# Recognition of a DUF488 domain by a helical minibinder

A tryptophan on a loop marks this site on a DUF488 domain-containing protein from Nitrospirota. A 67-residue minibinder was modelled against it.

Target: MRLITRSFDNIPPEDQGYTVYAISTTKPQRYRDVTILWLFVPTYDAQIEYNKTKDSNKLNERMITILKHRASAIEDWVKSNSNAKICLVCWENLASCHRKLVADAIREAGEKAGVSVIVDIG

Starting binder: QAELNRHYARIYLRLLRRERGDDPAAFADLEAQGREFFADGKASRQQILSFFAYAFSPETVEEARRQ

Co-folded model of the target and the binder:
């Protein structure tokens, strides 16, 4: 698996062959057709709280627990996508916290499953 | 692919009913998210499994019960 993470402003050109998923429930209007990968979406309350407070430490704490509880599903997803090129996108502010945690969870799941995961966090 | 989506939409609502018990107002937001998710009938099996993992994770269920 080759995994990159980006903000909505930095989605790679289509000819690079990445399948692009949003990991937020909200998207810019020009990207409203980008498919949501719900497996990595924060809970509704976690996202609302972050939008109100901009407290990235609190979002990180919630996301660590969320991703631990989804660990089995993440491992299954990694096995099913072992040869895929995937770009995960979210809002710039979520990127400083959320994208890195998601990428780390995918890398850990790959190690457990014996799947090579090459990660480029942007 | 519409039949696949209707099949899993029914399963989704059955699982929500199990979680909400006797409180018909509980899980209203999750029910609405599910209706929107399945609305166009085009979700793949992998997208459906991903949505189920989101919707029925402990944090999501706990949030919905606070209604």
């Amino acid at each position: 698996m080759r995994l990159i993470t980006r903000s909505f402003d930095n989605i790679p050109p289509e000819d690079q062959g990445y399948t692009v998923y949003a990991i937020s429930t909200t998207k810019p209007q020009r990207y409203r057709d980008v498919t949501i990968l719900w497996l990595f979406v924060p809970t509704y309350d976690a996202q609302i709280e972050y939008n109100k407070t901009k407290d990235s430490n609190k979002l990180n704490e919630r996301m660590i627990t969320i991703l631990k509880h989804r660990a089995s599903a993440i491992e299954d997803w990694v096995k099913s996508n072992s040869n895929a090129k995937i770009c995960l996108v979210c809002w710039e502010n979520l990127a400083s916290c959320h994208r890195k945690l998601v990428a780390d969870a995918i890398r850990e799941a790959g190690e457990k499953a014996g799947v090579s995961v090459i990660v480029d966090i942007g | 692919q519409a039949e696949l989506n209707r099949h899993y939409a029914r399963i989704y609502l059955r699982l929500l009913r199990r979680e909400r018990g006797d409180d018909p107002a509980a899980f209203a937001d999750l029910e609405a998210q599910g209706r929107e998710f399945f609305a166009d009938g085009k979700a793949s099996r992998q997208q459906i499994l991903s949505f189920f993992a989101y919707a029925f994770s402990p944090e999501t269920v706990e949030e919905a019960r606070r209604q």

Every structure and binding outcome here was computed, and none was measured. Initially, binder Phe37, Phe51 and Tyr54 gathered around that tryptophan, target Trp38. Below, mutated residues belong to the binder and their contact partners to the target.

1. Leucine replaced Phe37, which lay against Trp38, and methionine replaced Gln46, which rested on Trp77. The pair was predicted to be damaging. Met46 reached Tyr21, Leu37 and Trp77, but the smaller leucine only grazed Trp38. Lost aromatic packing may have outweighed the gains.

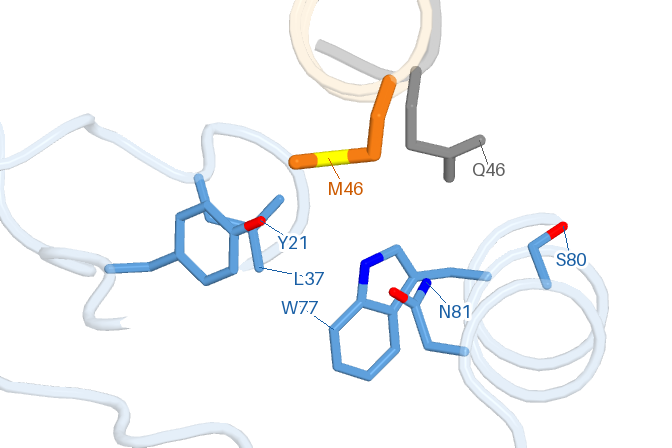
Methionine in place of Gln46 near target Tyr21, Leu37 and Trp77, with the old side chain gray, the new orange and the target blue. These views use one predicted model apiece and draw its polar contacts as dashes; the discussion ignores those that don't recur across predictions.

2. This mutant had isoleucine in place of Glu59, which contacted Thr65, Ile66 and His69, and lysine in place of Glu63, which hydrogen-bonded to Thr43 and paired with Arg62. The predicted damage was severe. No reliable pose emerged, perhaps because a hydrogen bond to His69 was forfeited and a positive charge now faced Arg62.

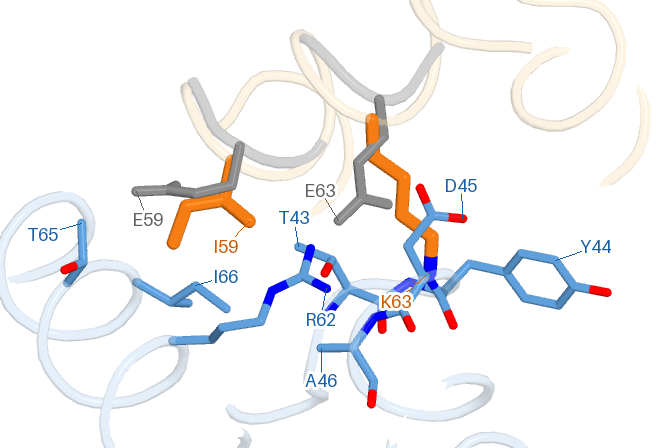
Isoleucine in place of Glu59 and lysine in place of Glu63, overlaid on the earlier pose near target Thr43, Arg62 and Ile66.

3. Phenylalanine replaced Tyr12, which had no steady partner, and glycine replaced Ser50, which hydrogen-bonded to the backbone of Trp38 and Leu39. The mutant was predicted to be strongly advantageous and became the current lead. The binder shifted: its Leu30 met Tyr44, its Ala53 backbone bonded to Arg70 and its Tyr54 reached Thr25, while its Glu59 left Ile66 and His69. Removing the serine side chain may have allowed this reseating, although neither mutation was tested alone.

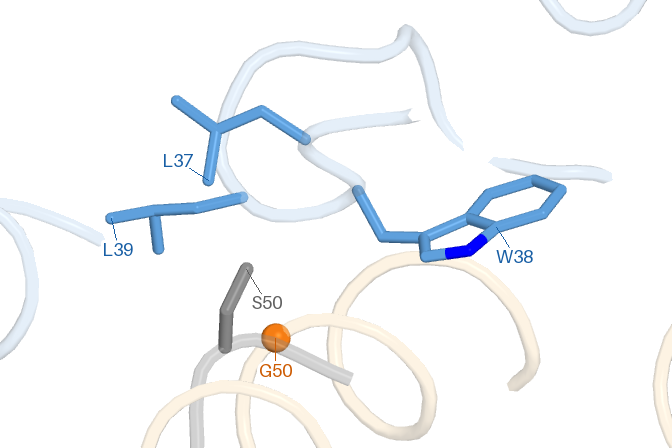
Glycine in place of Ser50 beside target Leu37, Trp38 and Leu39.

4. Serine replaced Asp29, which brushed Tyr44, and phenylalanine replaced Tyr54, which contacted Thr25, Trp38, Val41, Thr43 and Tyr44 and shared a backbone hydrogen bond with the last. Heavy damage was predicted. The pose moved, and Phe54 lost Thr25, Thr43 and the backbone bond, while Ser29 had no steady contact. The missing hydroxyl may have helped position the ring.

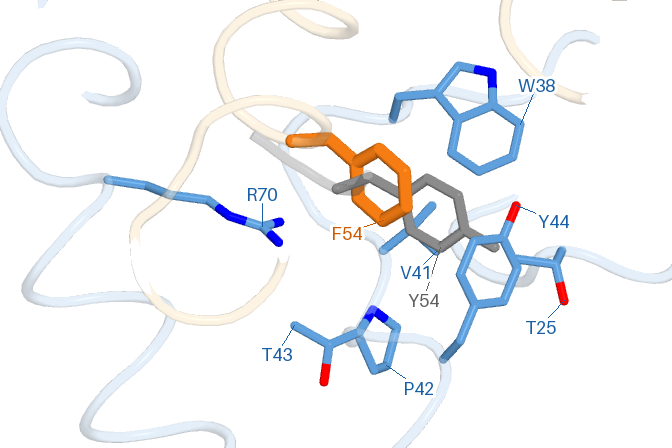
Phenylalanine in place of Tyr54 among target Thr25, Trp38, Val41 and Tyr44.

5. Valine went in place of Ala53, which leaned on Arg70, and leucine in place of Ala55, which skimmed Tyr44. Both were predicted to be tolerated together, without displacing the current lead. Val53 kept the backbone bond to Arg70 and added Leu39, while Leu55 remained peripheral. Binder Gln46 lost its packing on Trp77, possibly offsetting the gains.

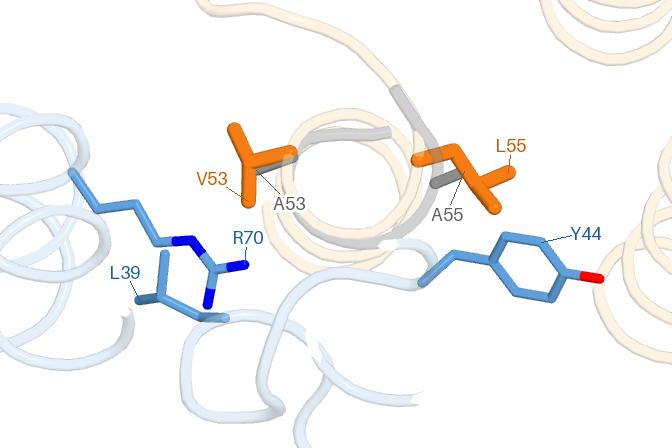
Valine in place of Ala53 and leucine in place of Ala55 near target Leu39, Tyr44 and Arg70.

6. Arginine replaced Ala26, which lacked a steady contact, and lysine replaced Phe51, a partner of Trp38. This combination was predicted to be very damaging, and the binder found no dependable placement. Putting a charge into the nonpolar cluster around the tryptophan was a plausible cause.

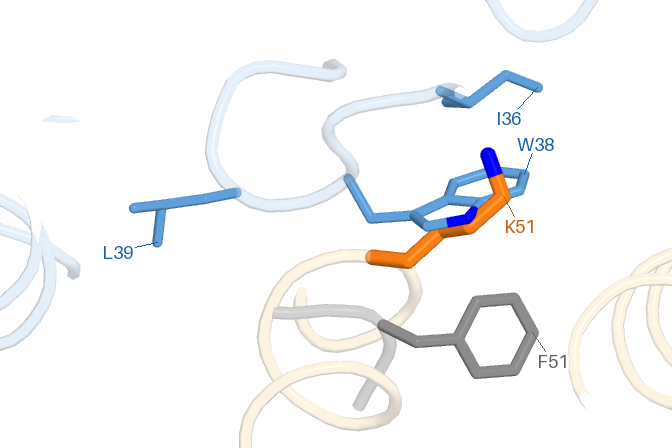
Lysine in place of Phe51, overlaid on the earlier pose beside target Ile36, Trp38 and Leu39.

7. The next mutant carried arginine in place of Leu30, which lay on Tyr44, and methionine in place of Phe51, against Trp38. It was predicted to be neutral and was not kept. Both contacts survived. Methionine presumably supplied enough nonpolar surface for the tryptophan, and arginine's long stem could still cover the tyrosine.

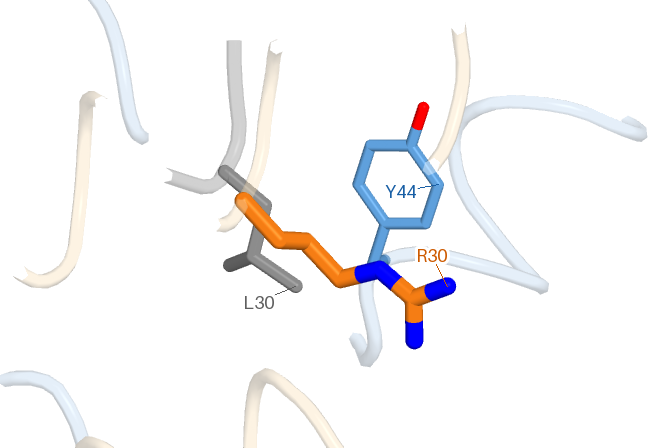
Arginine in place of Leu30 against target Tyr44.

8. Glutamate replaced Ala26, still without a steady partner, and leucine replaced Gly50, which lightly touched Trp38 and Leu39. The prediction was that the pair would be tolerated, and the current lead stood. Leu50 packed against Leu39, and Glu26 met Tyr44 but approached the like-charged Asp45. The bond from binder Ala53 to Arg70 disappeared, so gains and losses may have cancelled.

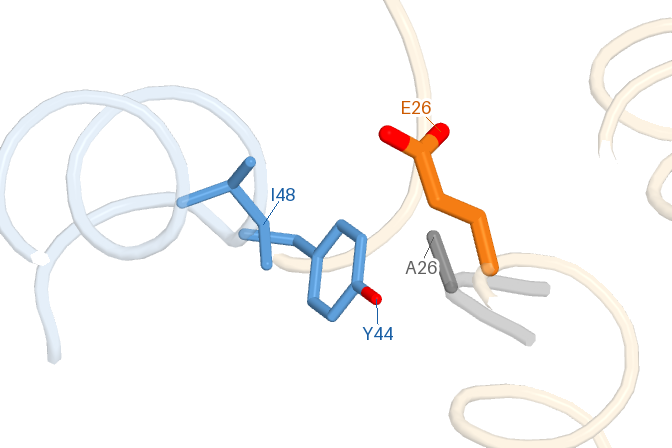
Glutamate in place of Ala26 near target Tyr44 and Ile48.

9. Asparagine replaced Gln33, at the fringe of Thr25, Trp38 and Tyr44, and tyrosine replaced Phe37, against Trp38. Though conservative, the mutations were predicted to be severely damaging. The complex could not be modelled with confidence. An added hydroxyl might have been awkward beside Trp38, but the contacts did not settle the cause.

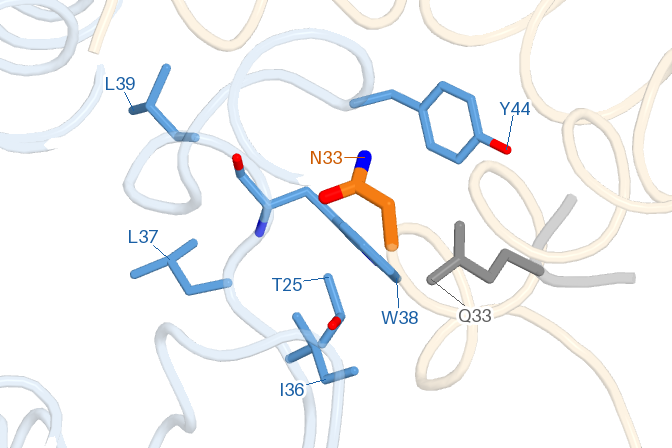
Asparagine in place of Gln33, overlaid on the earlier pose near target Thr25, Trp38 and Tyr44.

10. Glutamine took the place of Ala25, which had no steady contact, and arginine that of Ala53, beside Arg70. The mutant was predicted to be highly damaging and gave no trustworthy pose. A long cation next to the target's own arginine probably brought crowding and repulsion.

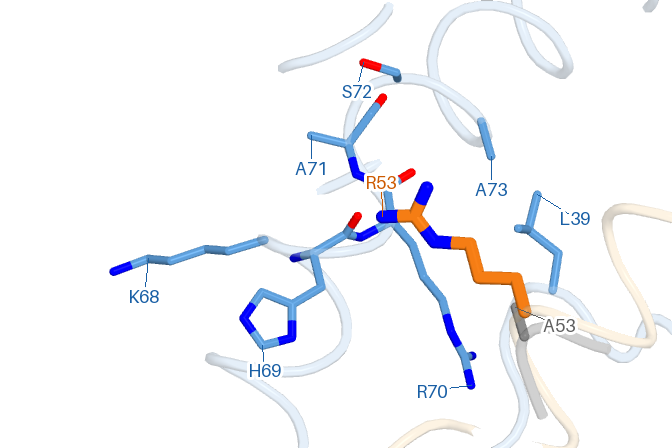
Arginine in place of Ala53, overlaid on the earlier pose near target Leu39, His69 and Arg70.

11. Asparagine replaced Leu30, on Tyr44, and isoleucine replaced Tyr54, which spanned Thr25, Trp38, Val41, Thr43 and Tyr44. Severe damage was predicted, with no convincing pose. A short, branched side chain probably could not fill the aromatic ring's space, and asparagine offered Tyr44 little nonpolar surface.

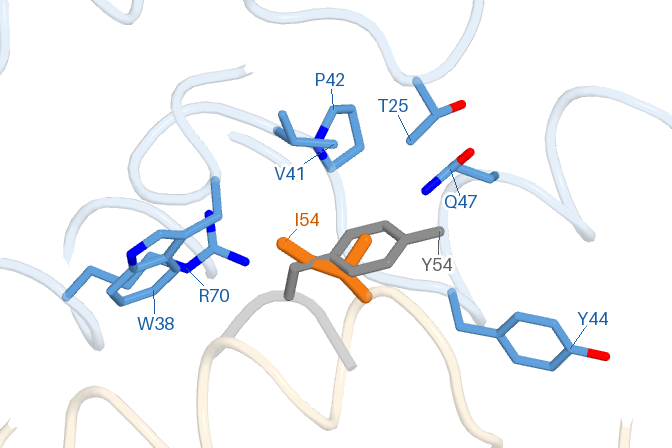
Isoleucine in place of Tyr54 among target Thr25, Trp38, Val41 and Tyr44.

12. Glutamate went in place of Asp29, at the edge of Tyr44, and alanine in place of Gly50, close to Trp38 and Leu39. These small additions were predicted to be very damaging, leaving the pose undetermined. Bulk at position 50 was an insufficient explanation, since leucine had been tolerated in mutant 8, and the cause remained unclear.

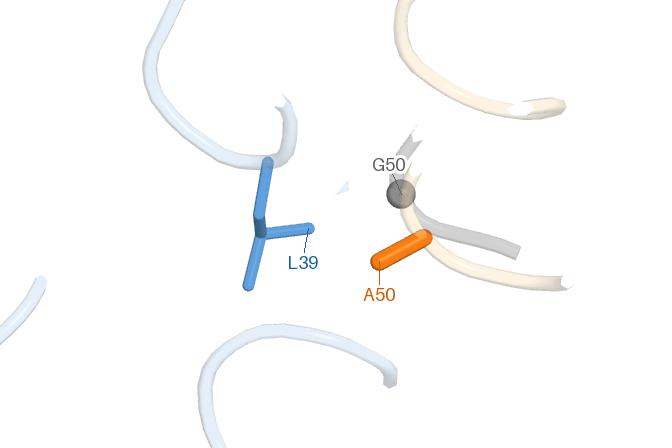
Alanine in place of Gly50, overlaid on the earlier pose beside target Leu39.

13. Glutamate replaced Ala25, which had no steady partner, and phenylalanine replaced Leu30, on Tyr44. Predicted to be advantageous, this mutant became the current lead. Phe30 stayed against Tyr44, and Glu25 made no lasting contact. Elsewhere, binder Arg20 formed a salt bridge with Asp45 and binder Gln46 bonded to Ser80. Both links had also appeared in the neutral mutant 5, so they hardly explained the gain.

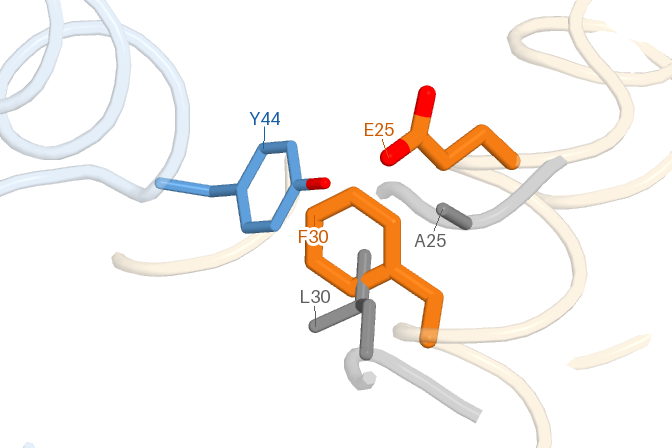
Phenylalanine in place of Leu30 and glutamate in place of Ala25, with target Tyr44.

14. Leucine returned in place of Phe30, on Tyr44, and tryptophan replaced Tyr54, between Trp38 and Tyr44. The exchange was predicted to be tolerated, and the current lead was retained. Leu30 still met Tyr44, while Trp54 kept all the tyrosine's contacts and added hydrogen bonds to Gln47 and the Pro42 backbone. A large ring bearing a polar group seemed to suit this position.

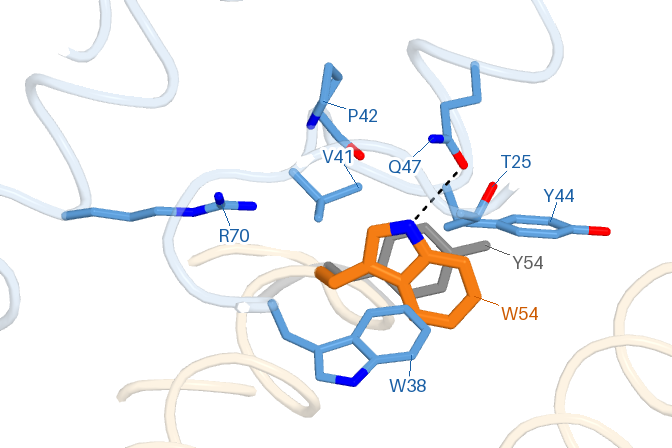
Tryptophan in place of Tyr54 among target Trp38, Pro42, Tyr44 and Gln47.

15. Leucine again replaced Phe30, against Tyr44, now with phenylalanine in place of Leu49, which just reached Ala73. This pairing was predicted to be advantageous and became the current lead. Leu30 preserved its contact, and Phe49 packed on both Leu39 and Ala73. The larger ring probably filled a nonpolar gap between the target's loop and helix.

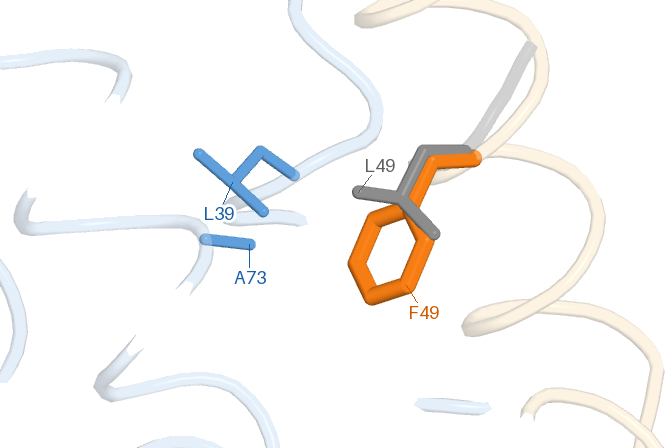
Phenylalanine in place of Leu49 against target Leu39 and Ala73.

16. Tyrosine replaced Ala26, which by then rested on Tyr44, and leucine replaced Gly50, near Trp38 and Leu39. The predicted effect was strongly damaging. Tyr26 contacted Tyr44 and Ile48, and Leu50 met Leu39, but binder Gln46 left Trp77 and binder Gln47 lost its hydrogen bonds to the Ile36 and Trp38 backbone. Together, the larger side chains may have pried the binder off the loop.

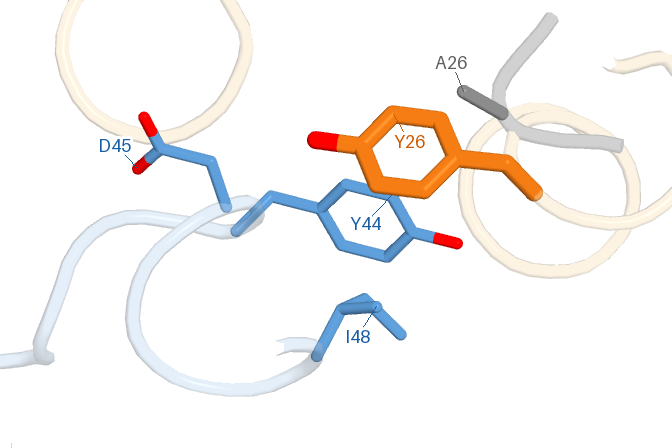
Tyrosine in place of Ala26 near target Tyr44, Asp45 and Ile48.

Mutant 15 was the best overall, with a confidently modelled interface and a large predicted advantage over the start. It retained Phe12, Glu25, Phe49 and Gly50.

Final binder: QAELNRHYARIFLRLLRRERGDDPEAFADLEAQGREFFADGKASRQQIFGFFAYAFSPETVEEARRQ

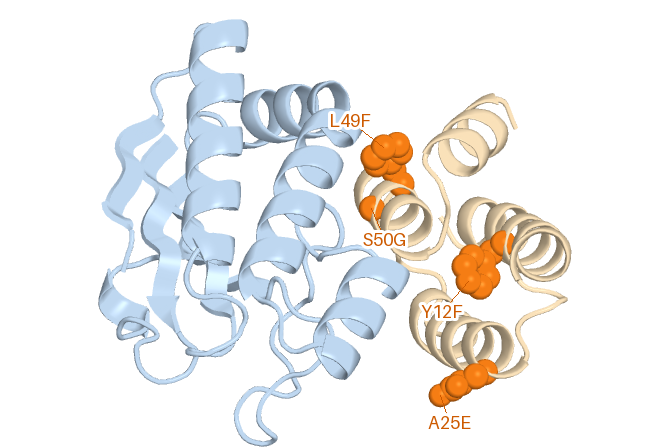
The final complex, with the target pale blue, the binder pale orange and side chains differing from the start as orange spheres.

The predictions favored a binder that enclosed target Trp38 and Tyr44. Binder position 54 bridged them, best with tyrosine or tryptophan. Around Trp38, position 37 favored phenylalanine and position 51 phenylalanine or methionine. Position 30 covered Tyr44 with leucine, phenylalanine or arginine, and phenylalanine at 49 spanned target Leu39 and Ala73. Glycine was the safest choice at 50, and alanine or valine suited 53, beside target Arg70. Binder Gln47 bonded to the loop backbone, and binder Arg20 paired with target Asp45. Because mutations came in pairs, the warnings were tentative: the predictions disfavored positive charge at 51 or 53, smaller side chains at 37 or 54, and simultaneous bulk at 26 and 50.